The target is the C-terminal domain-containing protein of the flagellar hook-associated protein 2 family from Roseburia. The binder is a helical miniprotein of 81 residues.

Target sequence: MSGFSVANNITLRSYYATYRAFTTKSTRSSATTNQLNYADAQALRRAVRKLDDFDFETADKDDISSHVRAFIDTYNYTMDSAKSSTNSYATSTYKNLKNLASKYSKDLENIGIKENSSGYLTLSSSAVENISGSRFKSLLNKDSKFMKQLTTYAKRMANNIDYYA

Starting design: STFRGKSPAEIIRILFRIYKEQVRLAVSEGLSPDEAEDLIADSMAEVLDAAERFGFEYLIDREELRQWLREKIAEAVARLN

A model of the two together, with the target as the first chain:
Amino acid sequence: MSGFSVANNITLRSYYATYRAFTTKSTRSSATTNQLNYADAQALRRAVRKLDDFDFETADKDDISSHVRAFIDTYNYTMDSAKSSTNSYATSTYKNLKNLASKYSKDLENIGIKENSSGYLTLSSSAVENISGSRFKSLLNKDSKFMKQLTTYAKRMANNIDYYA
Amino acid sequence: STFRGKSPAEIIRILFRIYKEQVRLAVSEGLSPDEAEDLIADSMAEVLDAAERFGFEYLIDREELRQWLREKIAEAVARLN
Repeated sequence: MSGFSVANNITLRSYYATYRAFTTKSTRSSATTNQLNYADAQALRRAVRKLDDFDFETADKDDISSHVRAFIDTYNYTMDSAKSSTNSYATSTYKNLKNLASKYSKDLENIGIKENSSGYLTLSSSAVENISGSRFKSLLNKDSKFMKQLTTYAKRMANNIDYYA
Repeated sequence: STFRGKSPAEIIRILFRIYKEQVRLAVSEGLSPDEAEDLIADSMAEVLDAAERFGFEYLIDREELRQWLREKIAEAVARLN
């Protein structure tokens, strides 16, 4: 019981790195929206780079699941904090991420990632069992059009947030 | 000075300032923006892993953190040359 939650949290915390306190709901509730916008955007950019470095083809299924779920959590956190923002770059990023997930919905479904009607992502519980590491890698690399557009949006948000305001 | 007695939100704000400062320094020394961001993020995460093991509120003198990060930058720049 205690092991599965810790494993997922470890990967998510590595994406957030310096800002890993923001991986918990209690800390997020005490943060300002600008703090969340910046931390989430930076974590999303790091997630892309970490996934690009991740050896999907040799990793075991639990490691693949942990990395993909952490990416999804980072994406969904970014959607949440962007939606809640008064900063126009953040609300634009919310819209752009929703449109991006919709645009690539079939590619995401091919690796077991489903988009709900609000634009949030989930990973099918059985997907990692049945999908090769190379299939995940084909989308979750820094050079795919999906990841390049996602990185562009996250970078735009991060670069236009006054963390100290 | 240290992080002793500071709230989690205050600690994160201070770490953010140090992160941005050191990324700018790393870029000025020759790293690409992505290399600089990952170097500083990974280096700070290493320190925070140690801090977590021994308790957050006791741990890091901010100027010692800056100095250690400057050493990490110097090591990375040396590998470029």

The target's site combines helices bearing Arg13, Arg20, Phe22, Arg45, Arg46, Arg49 and Lys50 with loops bearing Ala17, Thr18, Tyr19, Tyr163 and Tyr164. The binder's first two helices lie against it. Every structure and change in binding described here is computed, not measured.

## Trial 1: Position 41

A41I scores below the starting design. The binder's Ala41, in helix 2, rests against the target's Arg46, and the variant cannot be placed reliably on the target. A branched side chain may need more room than this spot offers.

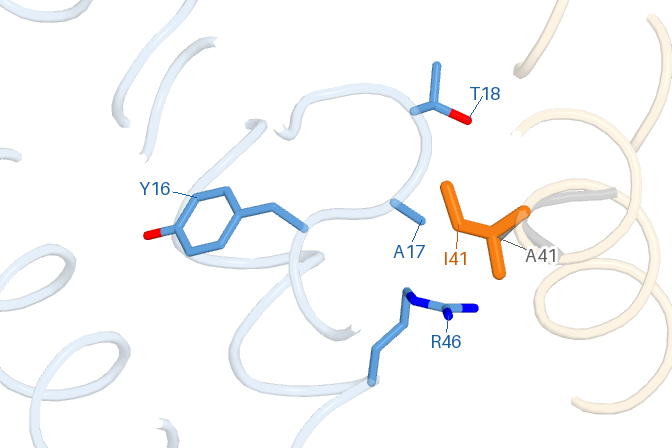
A41I laid onto the earlier pose near the target's Thr18 and Arg46, with the old side chain gray, the new one orange and target residues blue. These views use one predicted model apiece and draw its polar contacts as dashes; the description keeps to bonds found in a majority of the models.

## Trial 2: Position 52

E52Y is predicted to destabilize the complex greatly. The binder's Glu52 forms salt bridges with the target's Arg13 and Arg20. The variant's binding mode is uncertain, but neutral tyrosine cannot supply that charge pairing, which probably explains the loss.

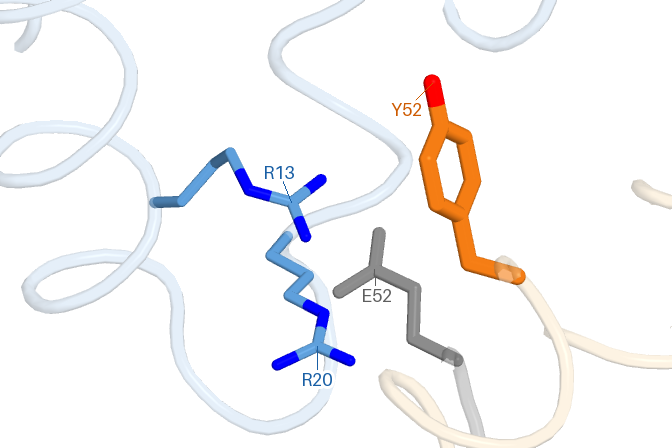
E52Y with the target's Arg13 and Arg20.

## Trial 3: Positions 16, 37, 38 and 44

The predicted effect of F16M, E37D, D38Y and M44F together is strongly negative. Beforehand, the binder's Phe16 lies against the target's Tyr19 and Tyr163, and Met44 against the target's Thr18. The binder's Glu37 and Asp38 pair with the target's Arg45, Arg46 and Arg49 between them. No dependable arrangement emerges afterward, and no single edit can be blamed.

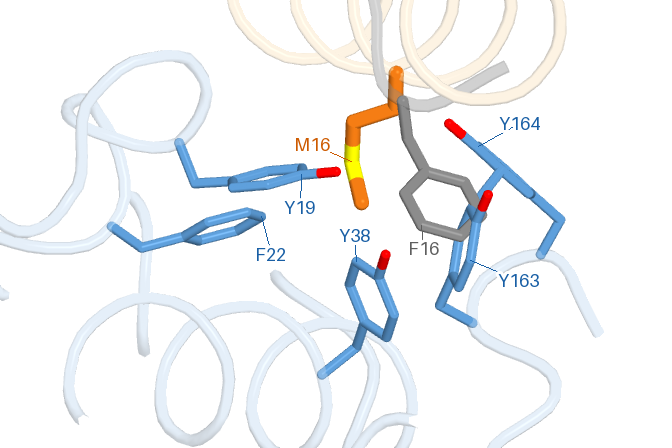
F16M with the target's Tyr19, Phe22, Tyr38 and Tyr163.

## Trial 4: Positions 9, 13, 34 and 41

A9E, R13Q, D34E and A41R score far below the best design so far. The binder's Ala9 and Arg13 have little contact to lose, whereas its Asp34 pairs with the target's Arg45 and Arg49. The new geometry is unresolved, though arginine at 41 would bring bulk and possibly repulsion beside the target's Arg46.

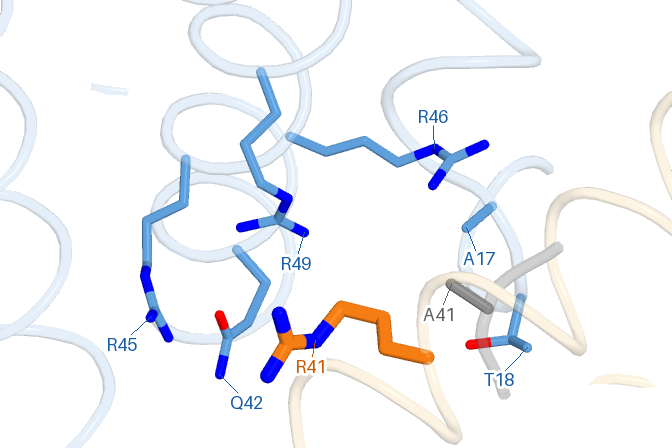
A41R with the target's Arg45, Arg46 and Arg49.

## Trial 5: Position 17

R17K leaves predicted binding about the same, and is not kept. Arginine and lysine at this helix 1 position both lie against the target's Tyr164, suggesting that either long, positive side chain serves.

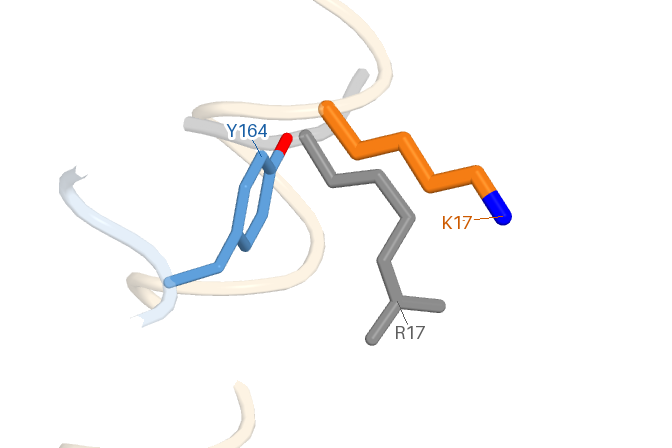
R17K with the target's Tyr164.

## Trial 6: Position 48

L48T has a negative predicted effect. The binder's Leu48 nestles against the target's Thr18 and Arg20, with a backbone hydrogen bond to the latter. The variant finds no clear placement; shorter, more polar threonine may cover this patch poorly.

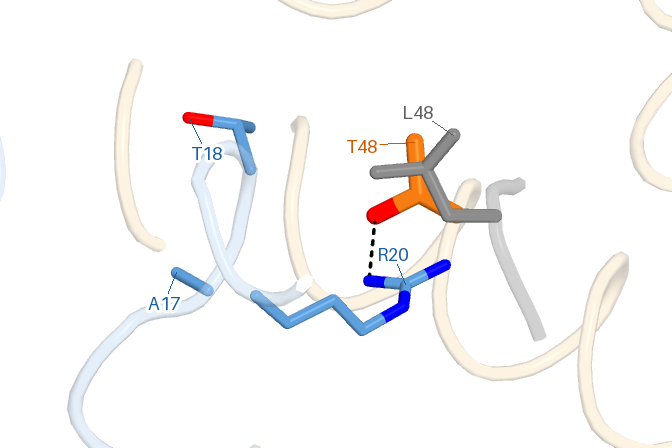
L48T with the target's Ala17, Thr18 and Arg20.

## Trial 7: Position 16

With F16W, the design scores far below the best design so far. Tryptophan keeps an aromatic ring beside the target's Tyr19 and Tyr163, yet the complex is no longer modelled with confidence. The space seems to suit phenylalanine's particular shape.

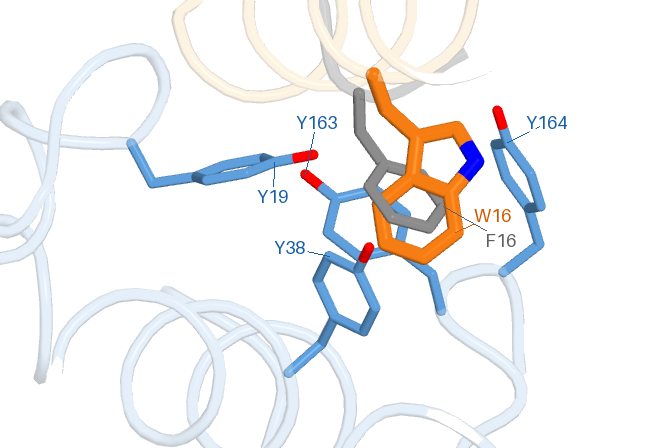
F16W with the target's Tyr19, Tyr38 and Tyr163.

## Trial 8: Position 38

D38Q is predicted to destabilize the complex severely. The binder's Asp38 forms salt bridges with the target's Arg46 and Arg49, and the variant has no trustworthy pose. Glutamine is both neutral and longer, so charge and fit may each suffer.

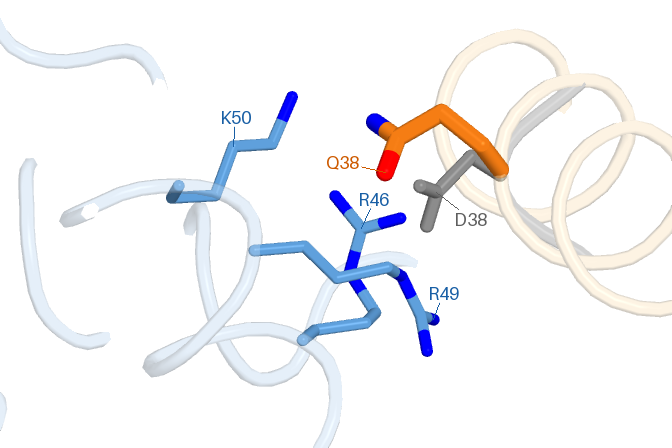
D38Q laid onto the earlier pose beside the target's Arg46, Arg49 and Lys50.

## Trial 9: Position 45

For A45D, the predicted effect is large and negative. The binder's Ala45 sits against the target's Ala17, a small nonpolar contact. Aspartate's placement is uncertain, but it probably fits poorly here, even on a target rich in positive charge.

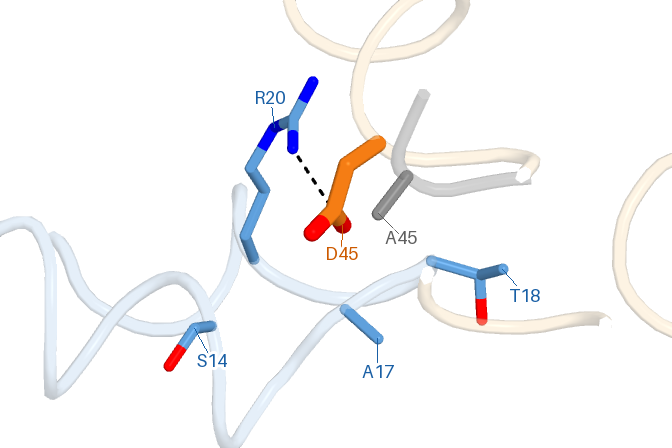
A45D with the target's Ala17, Thr18 and Arg20.

## Trial 10: Position 48

L48F scores below the best design so far. Phenylalanine preserves hydrophobicity opposite the target's Thr18 and Arg20, but yields no reliable complex. With both a smaller and a larger replacement losing ground, leucine's shape appears to matter.

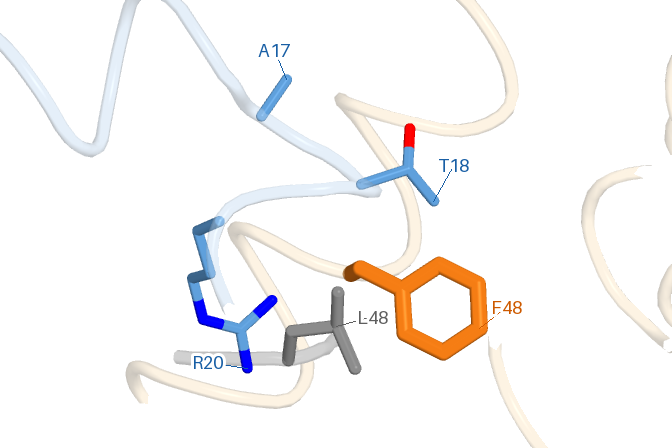
L48F with the target's Ala17, Thr18 and Arg20.

## Trial 11: Positions 16, 45, 48 and 52

Together, F16Y, A45G, L48F and E52L are predicted to destabilize the complex. The binder loses the methyl group facing the target's Ala17 and the charge paired with the target's Arg13 and Arg20. Its position becomes unclear, and nothing explains why this set costs less than E52Y alone.

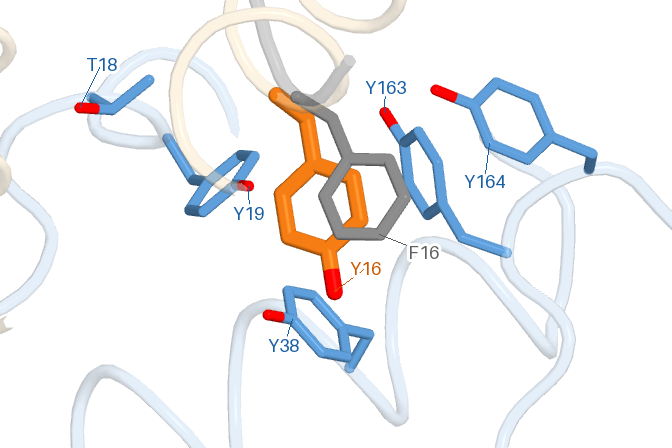
F16Y laid onto the earlier pose near the target's Tyr19, Tyr38 and Tyr163.

## Trial 12: Positions 8, 19, 37 and 49

P8Q, Y19V, E37Y and D49E score above the best design so far, and all four are carried forward.

The binder's Tyr19 only grazes the target's Thr18, Tyr19, Tyr38 and Gln42. Valine in its place settles against the target's Thr18, as does the binder's Leu15. At 37, salt bridges with the target's Arg45 and Arg49 give way to tyrosine lying against the target's Gln42 and Arg46, whose long side chains offer a surface for a ring.

The binder's Gln8 brushes the target's Ala21 and Thr27, where proline made no lasting contact, while Glu49 loses aspartate's salt bridge to the target's Arg20. Better packing may outweigh the lost charge pairs, but the credit belongs to the group.

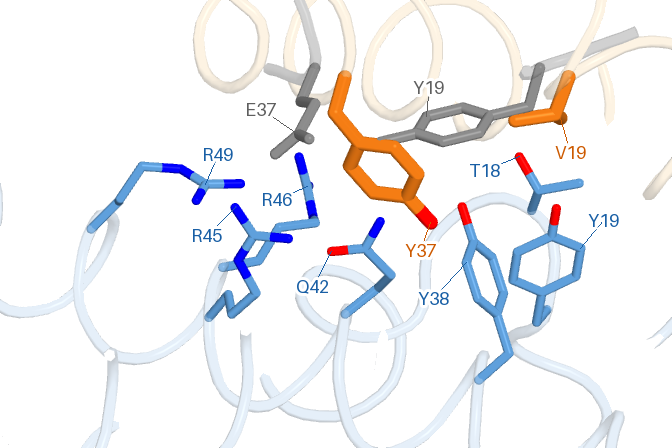
E37Y and Y19V with the target's Thr18, Tyr38, Gln42 and Arg46.

## Trial 13: Position 49

E49D has a strongly positive predicted effect, and this becomes the best design so far. The binder's Glu49 hardly reaches the target's Arg20, whereas restoring aspartate restores the salt bridge. The charge is identical, so the shorter side chain probably positions it better. The previous gain apparently came in spite of D49E.

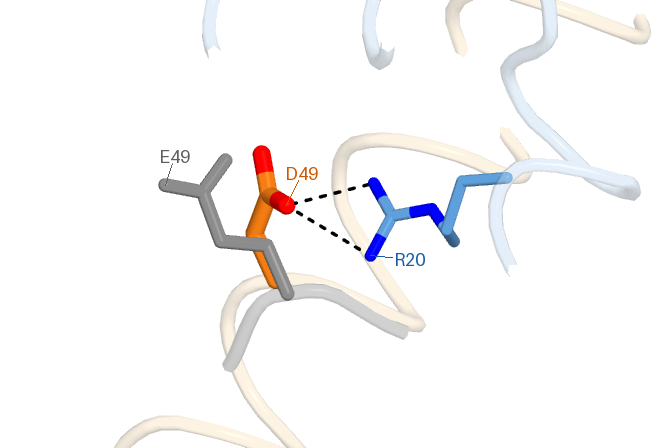
E49D with the target's Arg20.

## Trial 14: Positions 16, 20, 21 and 34

F16L, K20D, E21R and D34A fall far below the best design so far in the prediction. In that design, the binder's Phe16 contacts the target's Tyr19, Phe22, Gln35, Tyr38 and Tyr163, its Lys20 lies along the target's Tyr163 and Tyr164, and its Glu21 has no steady partner. The variant cannot be docked convincingly. Losing the ring, the long lysine or Asp34's salt bridges could each contribute.

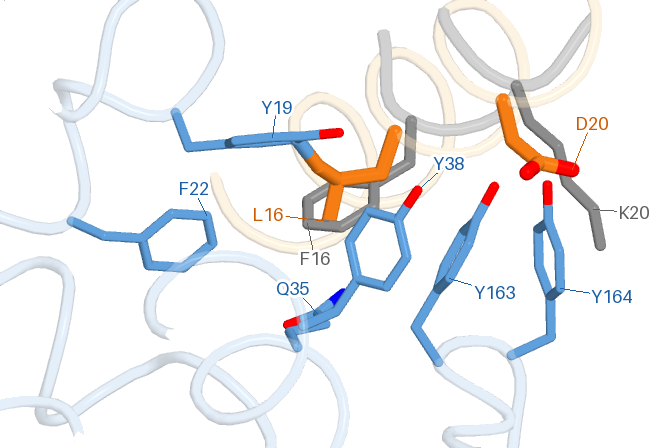
F16L and K20D with the target's Tyr19, Phe22, Tyr163 and Tyr164.

## Trial 15: Positions 16, 34, 38 and 51

F16M, D34E, D38E and A51T are predicted to destabilize the complex substantially. The binder's Met16 gains a backbone hydrogen bond to the target's Tyr163 but loses the target's Phe22 and Tyr38. Its Glu34 keeps the target's Arg45 and lets go of Arg49. The binder's Glu38 retains both salt bridges, and position 51 stays out of contact.

New contacts from the binder's Gln8 and Ile12 to the target's Thr27 and Ala21, respectively, apparently do not compensate.

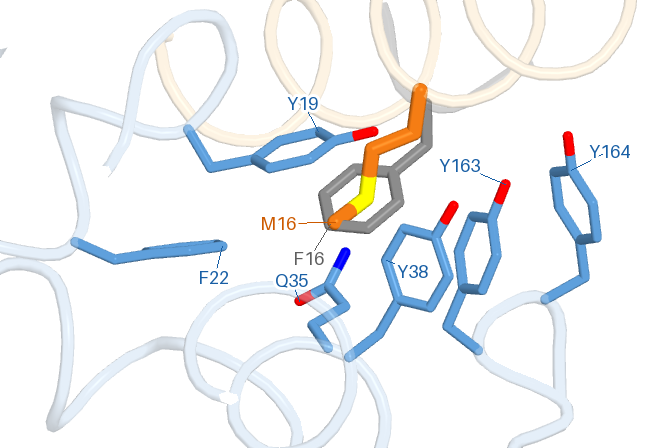
F16M with the target's Tyr19, Phe22, Gln35, Tyr38 and Tyr163.

## Trial 16: Positions 34, 37, 44 and 48

The combination of D34E, Y37Q, M44Q and L48Y scores far below the best design so far. It lengthens an acid, removes the ring lying on the target's Gln42 and Arg46, and puts more polar groups at two positions facing the target's Thr18. Poorer packing is plausible, although the modelled complex is too uncertain to confirm it.

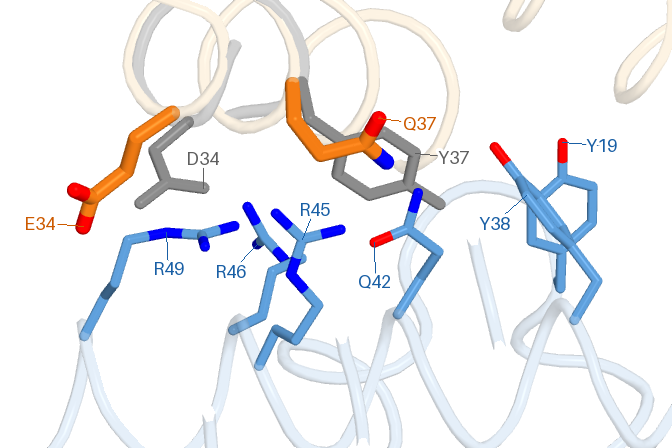
Y37Q and D34E laid onto the earlier pose near the target's Gln42, Arg45, Arg46 and Arg49.

## Trial 17: Positions 16, 34, 41 and 48

With F16Y, D34S, A41P and L48I, the predicted effect is sharply negative, and the binding mode is unresolved. Serine removes the charge facing the target's Arg45 and Arg49, proline may distort helix 2, and the other edits reshape two packing residues. Their shares cannot be separated.

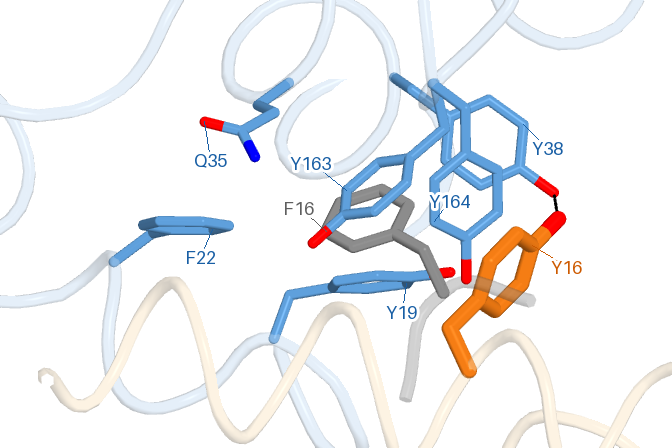
F16Y with the target's Tyr19, Phe22, Tyr38 and Tyr163.

## What the target wants

The best design overall comes from trial 13. It carries P8Q, Y19V and E37Y, scores far above the start and has a confidently predicted interface.

Final design: STFRGKSQAEIIRILFRIVKEQVRLAVSEGLSPDEAYDLIADSMAEVLDAAERFGFEYLIDREELRQWLREKIAEAVARLN

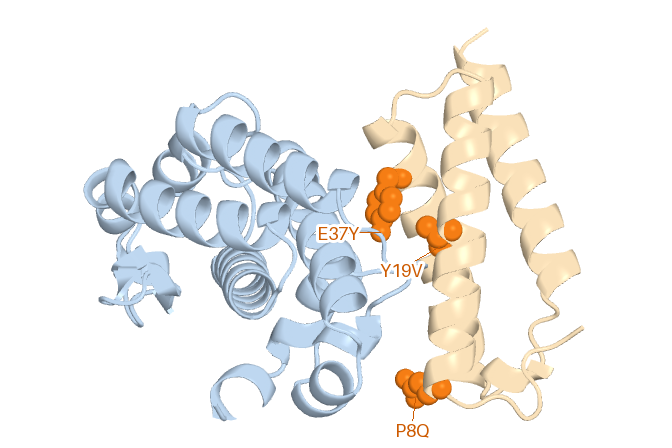
The whole final complex, with the target pale blue, the binder pale orange and side chains that differ from the start as orange spheres.

The predictions favor acids along binder helix 2: Asp34, Asp38 and Asp42 facing the target's Arg45, Arg46, Arg49 and Lys50, and Asp49 and Glu52 facing the target's Arg20, with Glu52 also reaching its Arg13. Single edits support positions 38, 49 and 52, and at 49 length matters as well as charge.

They also favor closely fitted packing: the binder's Phe16 in the target's aromatic cluster, Leu48 against the target's Thr18 and Arg20, and small alanines at 41 and 45. Binder position 17 accepts arginine or lysine. The binder's Val19 and Tyr37 add packing, though their benefit is seen only as a group with Gln8.

The predictions argue against neutralizing the acids at 38 and 52, lengthening Asp49, enlarging Ala41, charging Ala45, or replacing Phe16 or Leu48 merely because another side chain looks similar.